Side-chain substitutions in a nanobody against a nitrogenase-associated protein

The target was a bacterial nitrogenase-associated protein, or possibly one domain of it: MANVIFYEKPGCINNTKQKALLLEAGHQVDARSLLTTPWTPETLRPFFGCLPVAQWFNPTAPRVKSGEILPSELDEETALALMIAEPILIRRPLIQVDDIFKVGFDRENIKMWIGLNSAETTSQDLETCPRTM

The starting nanobody, numbered sequentially along its chain, was: EVQLVESGGGLVQPGGSLTLSCAASGFTSDKTLSAWYRQAPGKKRELVAAITDDGNTGYMDSVKGRFTISRDNAKNSVYLQMNSLRAEDTAVYYCARLRLGSRNKGSWGQGTLVTVSS

The two are predicted to dock like this:
């Protein structure tokens, strides 16, 4: 069980499903709006870790989809300043537990990090289904 | 190539106001993000405010409601209106124009000193 700070876009279906998985695993979830959080480069940067700048961006954001913003061409300083001005550009979710910060929701990464093994037997169903089909 | 020159810094009493200006010269056809940074002695440079070419703005939390970033495209200038100044706002303020494209090296001014004397 962990105390998870979860930065989301309110109303996002995927973020809602991700929160449900965390709650079903027995974690406490403090959901916050990524769009209204008063980000600074210092508070935002830790979530990205060693990821290349291109992987910090929400690929569905209009200005990224249109090609106006080319994440693969940006340096770190520019990317952070842009995200402070337009938080919709930030890849979702941002997740913090204690002093550990991550971006995105990868079920295997989250399971290894804080555990998803308190969830009901859903993963067992997936492992047994391929042979019976 | 873009050159940036800040102006408007100075000594001001707590609670006072200043307007910083950042004039750009040279060719600037690329989409850019304009920003103000500051650096107090012994501290890291920090983002104060940013404005996109679409007019979206962002501020550090401690200056929200007191500082306003704006731009005048006709004058190729960016401004920082600083109201209700506090001693902790004392720093060298830098303007920057950060590129959104393949040449991702920004232009920076040389800085203008703001001193808020209590």
């Amino acid at each position: 069980m962990a105390n998870v700070i979860f930065y989301e876009k309110p109303g996002c279906i995927n973020n809602t499903k991700q929160k449900a998985l965390l709650l079903e695993a027995g974690h406490q979830v403090d959901a916050r709006s990524l769009l209204t959080t008063p980000w600074t480069p210092e508070t935002l940067r830790p979530f990205f870790g060693c990821l290349p700048v291109a992987q910090w961006f929400n690929p569905t954001a209009p200005r990224v989809k249109s090609g106006e913003i080319l994440p693969s061409e940006l340096d770190e300083e520019t990317a952070l300043a842009l995200m402070i001005a337009e938080p919709i550009l930030i890849r979702r979710p941002l997740i913090q537990v204690d002093d550990i910060f991550k971006v995105g929701f990868d079920r295997e990464n989250i399971k290894m990090w804080i555990g998803l093994n308190s969830a009901e037997t859903t993963s067992q169903d997936l492992e047994t289904c391929p042979r019976t089909m | 190539e873009v050159q940036l020159v800040e102006s408007g810094g100075g000594l001001v009493q707590p609670g006072g106001s200043l307007t910083l200006s950042c004039a750009a010269s040279g060719f600037t056809s690329d989409k850019t993000l304009s920003a103000w940074y500051r650096q107090a002695p012994g501290k890291k440079r920090e983002l104060v405010a940013a404005i996109t070419d679409d007019g979206n703005t962002g501020y550090m939390d401690s200056v929200k409601g007191r500082f306003t970033i704006s731009r005048d495209n006709a004058k190729n200038s960016v401004y920082l209106q600083m109201n209700s100044l506090r001693a902790e706002d004392t720093a060298v303020y830098y303007c920057a124009r950060l590129r959104l494209g393949s040449r991702n090296k920004g232009s920076w001014g040389q800085g203008t000193l703001v001193t808020v004397s209590s």

All structures and binding outcomes here were computed, and none was checked by experiment.

The first mutant was D53N+N56Y+G58M, in the binder's CDR2 loop. Asp53 had no stable contact, Asn56 lay against and hydrogen-bonded to target Glu86, and Gly58 grazed target Ile84 and Ala85. With these swapped in, the binder was predicted to be far weaker than the start. No reliable binding pose emerged, and the three effects could not be separated.

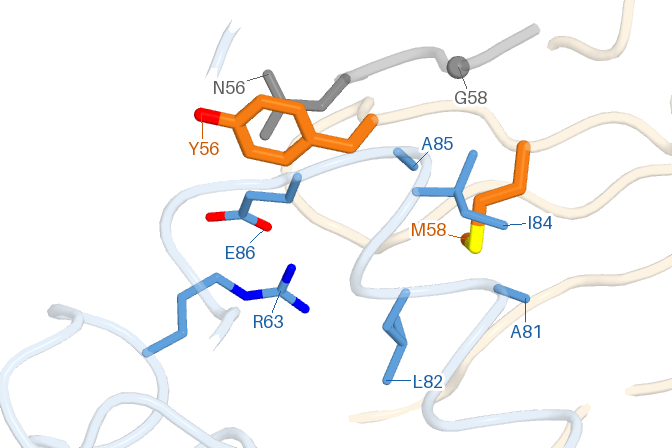
N56Y and G58M near target Ile84, Ala85 and Glu86, with old side chains gray, new ones orange and target residues blue. Here and below, any dashes link polar atoms that lie close in one sampled model; some don't hold up in repeat predictions, and the text doesn't count them.

T52V replaced a binder threonine that rested against target Glu86. Predicted affinity declined from the start, and the complex could not be modelled confidently. Valine has nearly threonine's shape but no hydroxyl, so polarity may have mattered here.

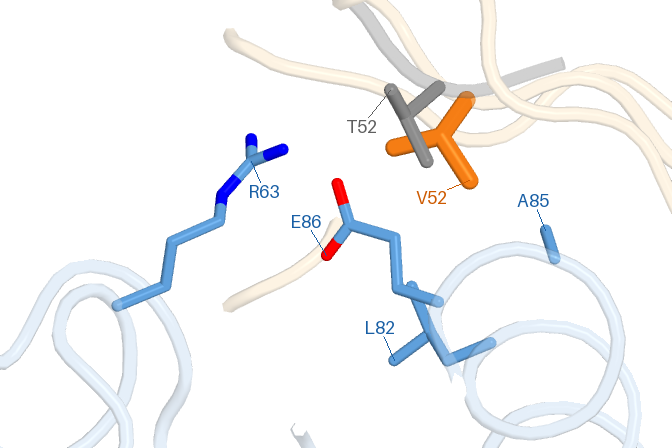
T52V beside target Arg63, Ala85 and Glu86.

D53G removed a binder side chain with no lasting target contact. Versus the start, this mutant was predicted to be the weaker binder. Its placement was uncertain and contacts did not explain the loss, though glycine may have loosened the loop.

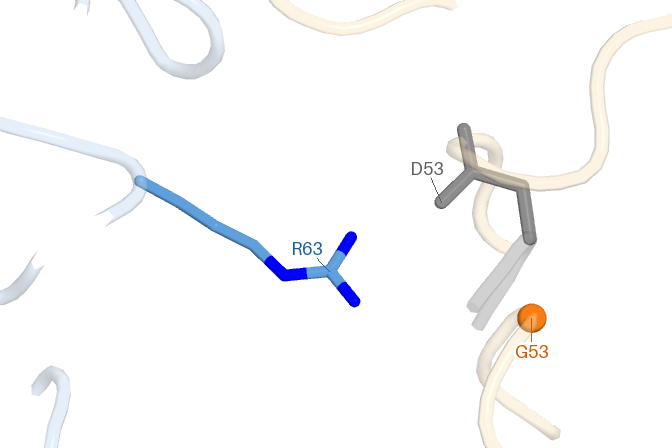
D53G with target Arg63.

T52Y put an aromatic ring where binder Thr52 met target Glu86. The binder ended up weaker than the start in the prediction, with no dependable pose. Tyrosine kept a hydroxyl but was perhaps too large.

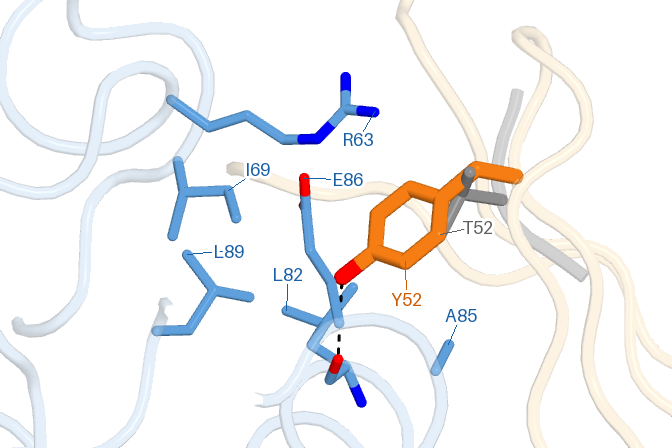
T52Y among target Arg63, Leu82, Ala85 and Glu86.

N56R placed a positive charge on the binder residue that hydrogen-bonded to target Glu86. Computed affinity showed little departure from the start, which was retained. Arg56 formed a salt bridge with Glu86 but also approached the positive target Arg63, and binder Thr52 lost its packing against Glu86. These effects plausibly cancelled.

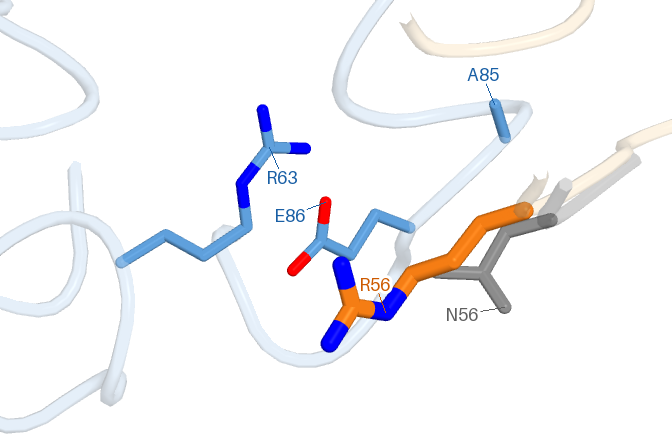
N56R with target Arg63, Ala85 and Glu86.

G58I added a branched side chain where binder Gly58 lightly met target Ile84 and Ala85. Against the start, it was predicted to bind far more weakly. No trustworthy pose was found, suggesting too little room beside the target helix.

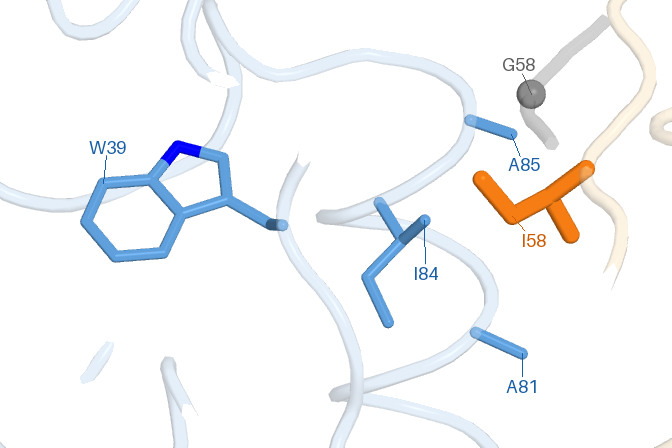
G58I near target Trp39, Ala81, Ile84 and Ala85.

G58L tried leucine, which branches farther from the backbone, at the same glancing contact. With it, modelled binding ended up far weaker than at the start. The pose was again unresolved, pointing to bulk more than branching as the likely problem.

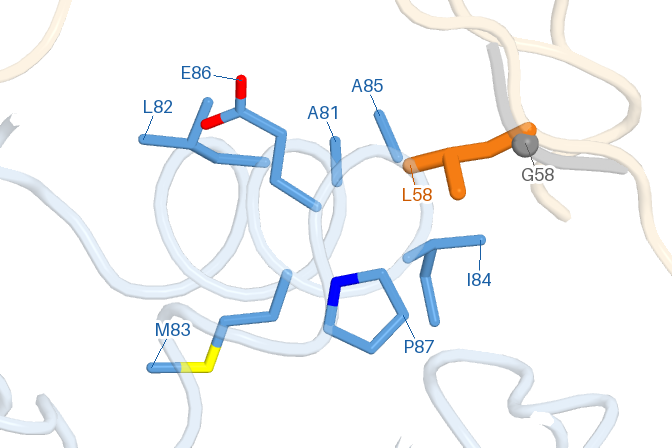
G58L laid onto the earlier design's pose, near target Ala81, Ile84 and Ala85.

G58I+S102N+N104I combined that position with two in the binder's CDR3 loop, where Ser102 brushed target Glu73 and Asn104 brushed Glu73 and Asp75. Predicted affinity fell steeply from the start, and no convincing complex formed in the model. G58I alone had done likewise, so little could be learned about the other substitutions.

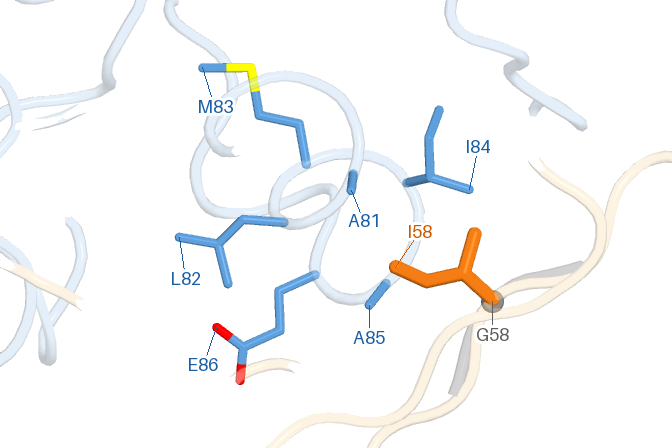
G58I laid onto the earlier design's pose, beside target Ile84 and Ala85.

S102G deleted the binder side chain at the faint contact with target Glu73. Versus the start, this mutant was predicted to be the stronger binder, and it became the best design so far. The Gly102 backbone hydrogen-bonded to Glu73, perhaps because glycine let the loop turn more freely. That apparently outweighed binder Asp53 nearing the like-charged target Glu68, and binder Thr52 and Asn56 losing their packing against target Glu86.

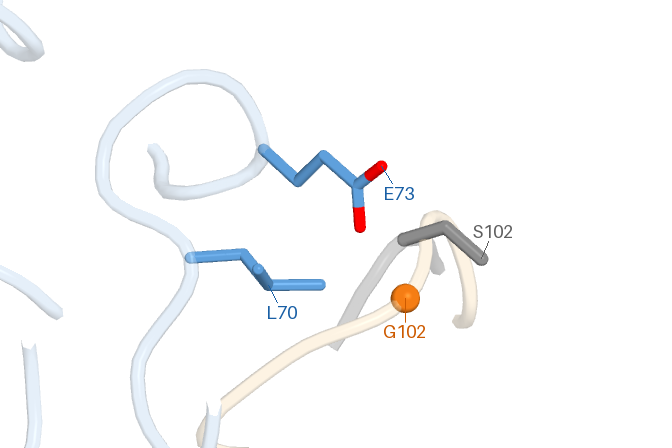
S102G with target Leu70 and Glu73.

T52D, made on the S102G design, introduced an acid where binder Thr52 now only skimmed target Arg63, Ala85 and Glu86. The binder came out far weaker in the prediction and could not be placed reliably. Repulsion from Glu86 was a possible cause, although hydrophobic and aromatic replacements had also fared poorly, suggesting a need for something small, polar and neutral.

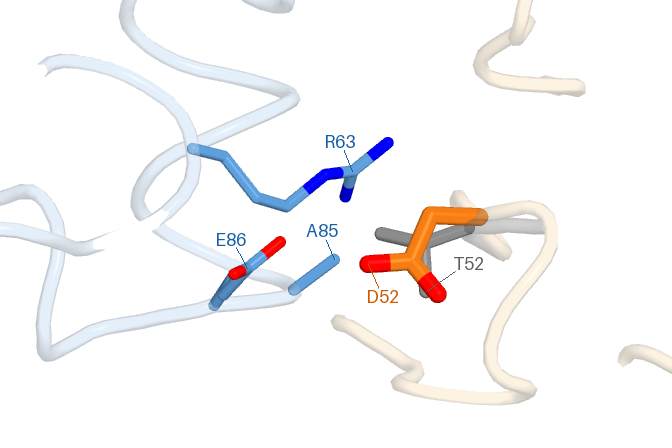
T52D laid onto the earlier design's pose, with target Arg63, Ala85 and Glu86.

G102V replaced the binder glycine whose backbone bonded to target Glu73. Expected affinity declined from the best design so far. Val102 made no stable contact, and two salt bridges disappeared, from binder Lys31 to target Glu68 and from binder Asp53 to target Arg63. Valine may have disfavored the loop shape that reached Glu73.

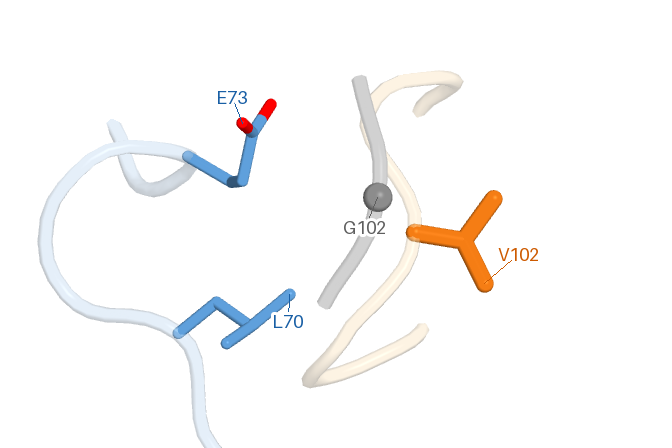
G102V near target Leu70 and Glu73.

Y59L changed a binder tyrosine in marginal contact with target Trp39 and Ile84. Versus the best design so far, the mutant was predicted to bind more strongly, and Y59L was carried forward with S102G. Leu59 had no persistent contact itself, but its neighbor Met60 now nestled against target Thr40 and Ile84. The benefit was probably indirect, through a small shift in this part of the binder.

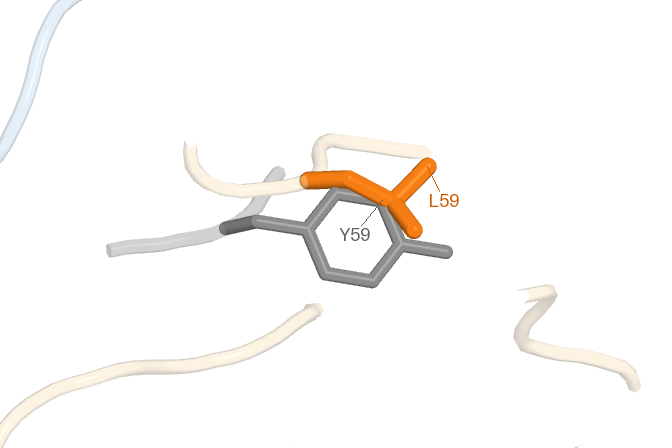
Y59L, with no target residue close enough to be drawn.

D53N+D54Y+L98S altered two binder loops. Asp53 and Asp54 both formed salt bridges with target Arg63, but sat near the acidic target Glu68 and Glu86, respectively. Leu98 leaned on target Thr78. With all three swapped in, the binder was predicted to be far stronger, and it became the best design so far.

Asn53 only grazed Glu68, Tyr54 lay against Arg63 and Glu86 and hydrogen-bonded to the latter, and Ser98 kept the Thr78 contact while adding a hydrogen bond. Binder Leu33 and Ala50 gained packing against target Thr78 and Ala81, respectively. Binder Gly101 made a backbone-to-backbone hydrogen bond with target Glu68, while Gly102 lost its bond to target Glu73. Reduced charge repulsion and a closer fit probably both helped, but no substitution could be credited alone.

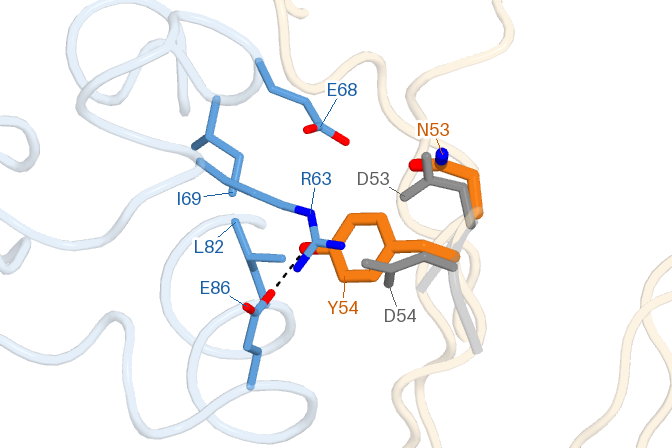
D54Y and D53N with target Arg63, Glu68 and Glu86.

G58L was then tested in this background, where binder Gly58 still just reached target Ile84 and Ala85. Computed affinity declined from the best design so far. This time Leu58 did pack against both residues, but binder Tyr37, Ala50 and Met60 lost their packing with target Glu77, Ala81 and Ile84, respectively. The added bulk seemed to buy local contact at the expense of the wider fit.

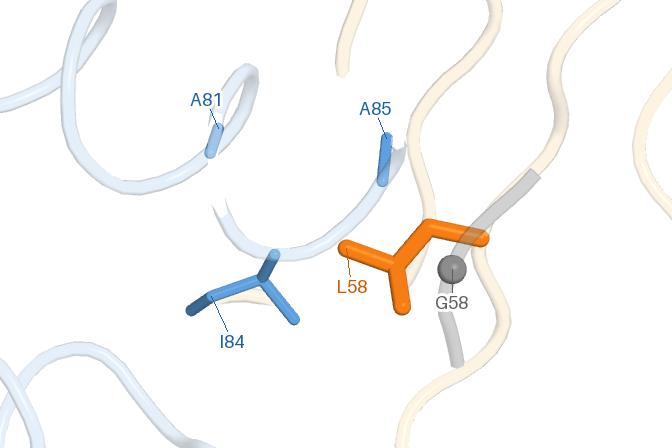
G58L beside target Ala81, Ile84 and Ala85.

G102T replaced a binder glycine that by now only brushed target Leu70 and Glu73. Versus the best design so far, it was predicted to be about as good a binder, and it was not kept. Thr102 made the same light contacts. Unlike valine earlier, threonine had no backbone bond to Glu73 to disrupt, which may explain the tolerance.

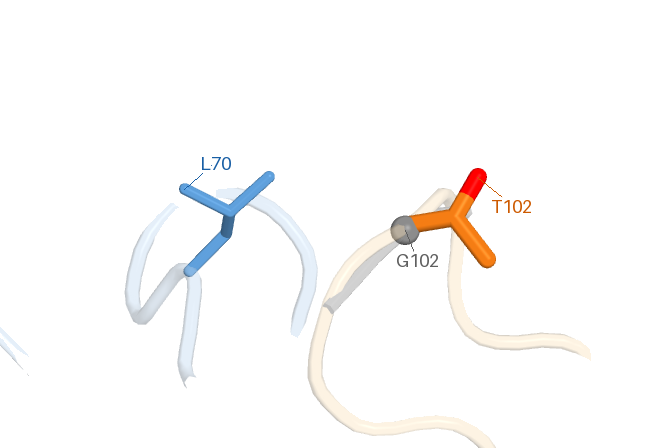
G102T with target Leu70.

The best design overall carried D53N+D54Y+Y59L+L98S+S102G, had a confidently modelled interface and was predicted to bind far better than the start: EVQLVESGGGLVQPGGSLTLSCAASGFTSDKTLSAWYRQAPGKKRELVAAITNYGNTGLMDSVKGRFTISRDNAKNSVYLQMNSLRAEDTAVYYCARSRLGGRNKGSWGQGTLVTVSS

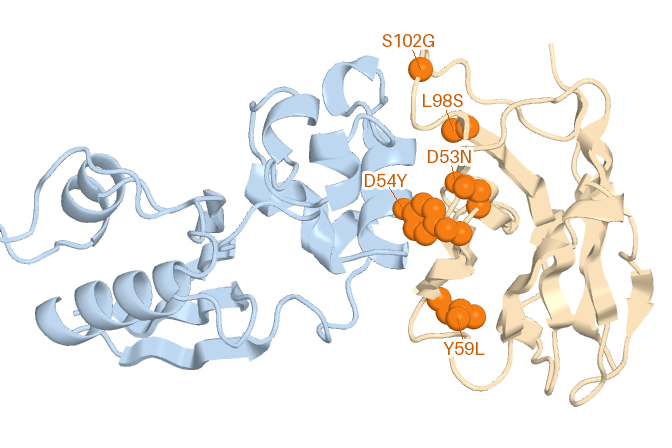
The whole final complex, with the target pale blue, the binder pale orange and side chains that differ from the start as orange spheres.

For this target, the predictions favored hydrophobic binder residues at Leu33, Leu47, Ala50, Met60 and Leu100, covering a surface that included target Pro41, Ile69, Ala81, Leu82 and Ile84. Target Glu77 took a salt bridge from binder Arg45 and packing from Tyr37 and Trp108, though none of these binder positions was varied. In CDR3, the polar Ser98 and Asn104 hydrogen-bonded to target Thr78, while the backbones of Leu100 and Gly101 paired with target Leu70 and Glu68.

In the binder's CDR2, the favored combination had a neutral residue at 53 and a hydrogen-bonding aromatic at 54, facing target Arg63 and Glu86. The predictions also favored threonine at 52, glycine at 58 and leucine at 59, and accepted asparagine or arginine at 56. They disfavored bulk at 58, glycine at 53, hydrophobic, large or acidic replacements at 52, and valine at 102 where that backbone bonded to the target.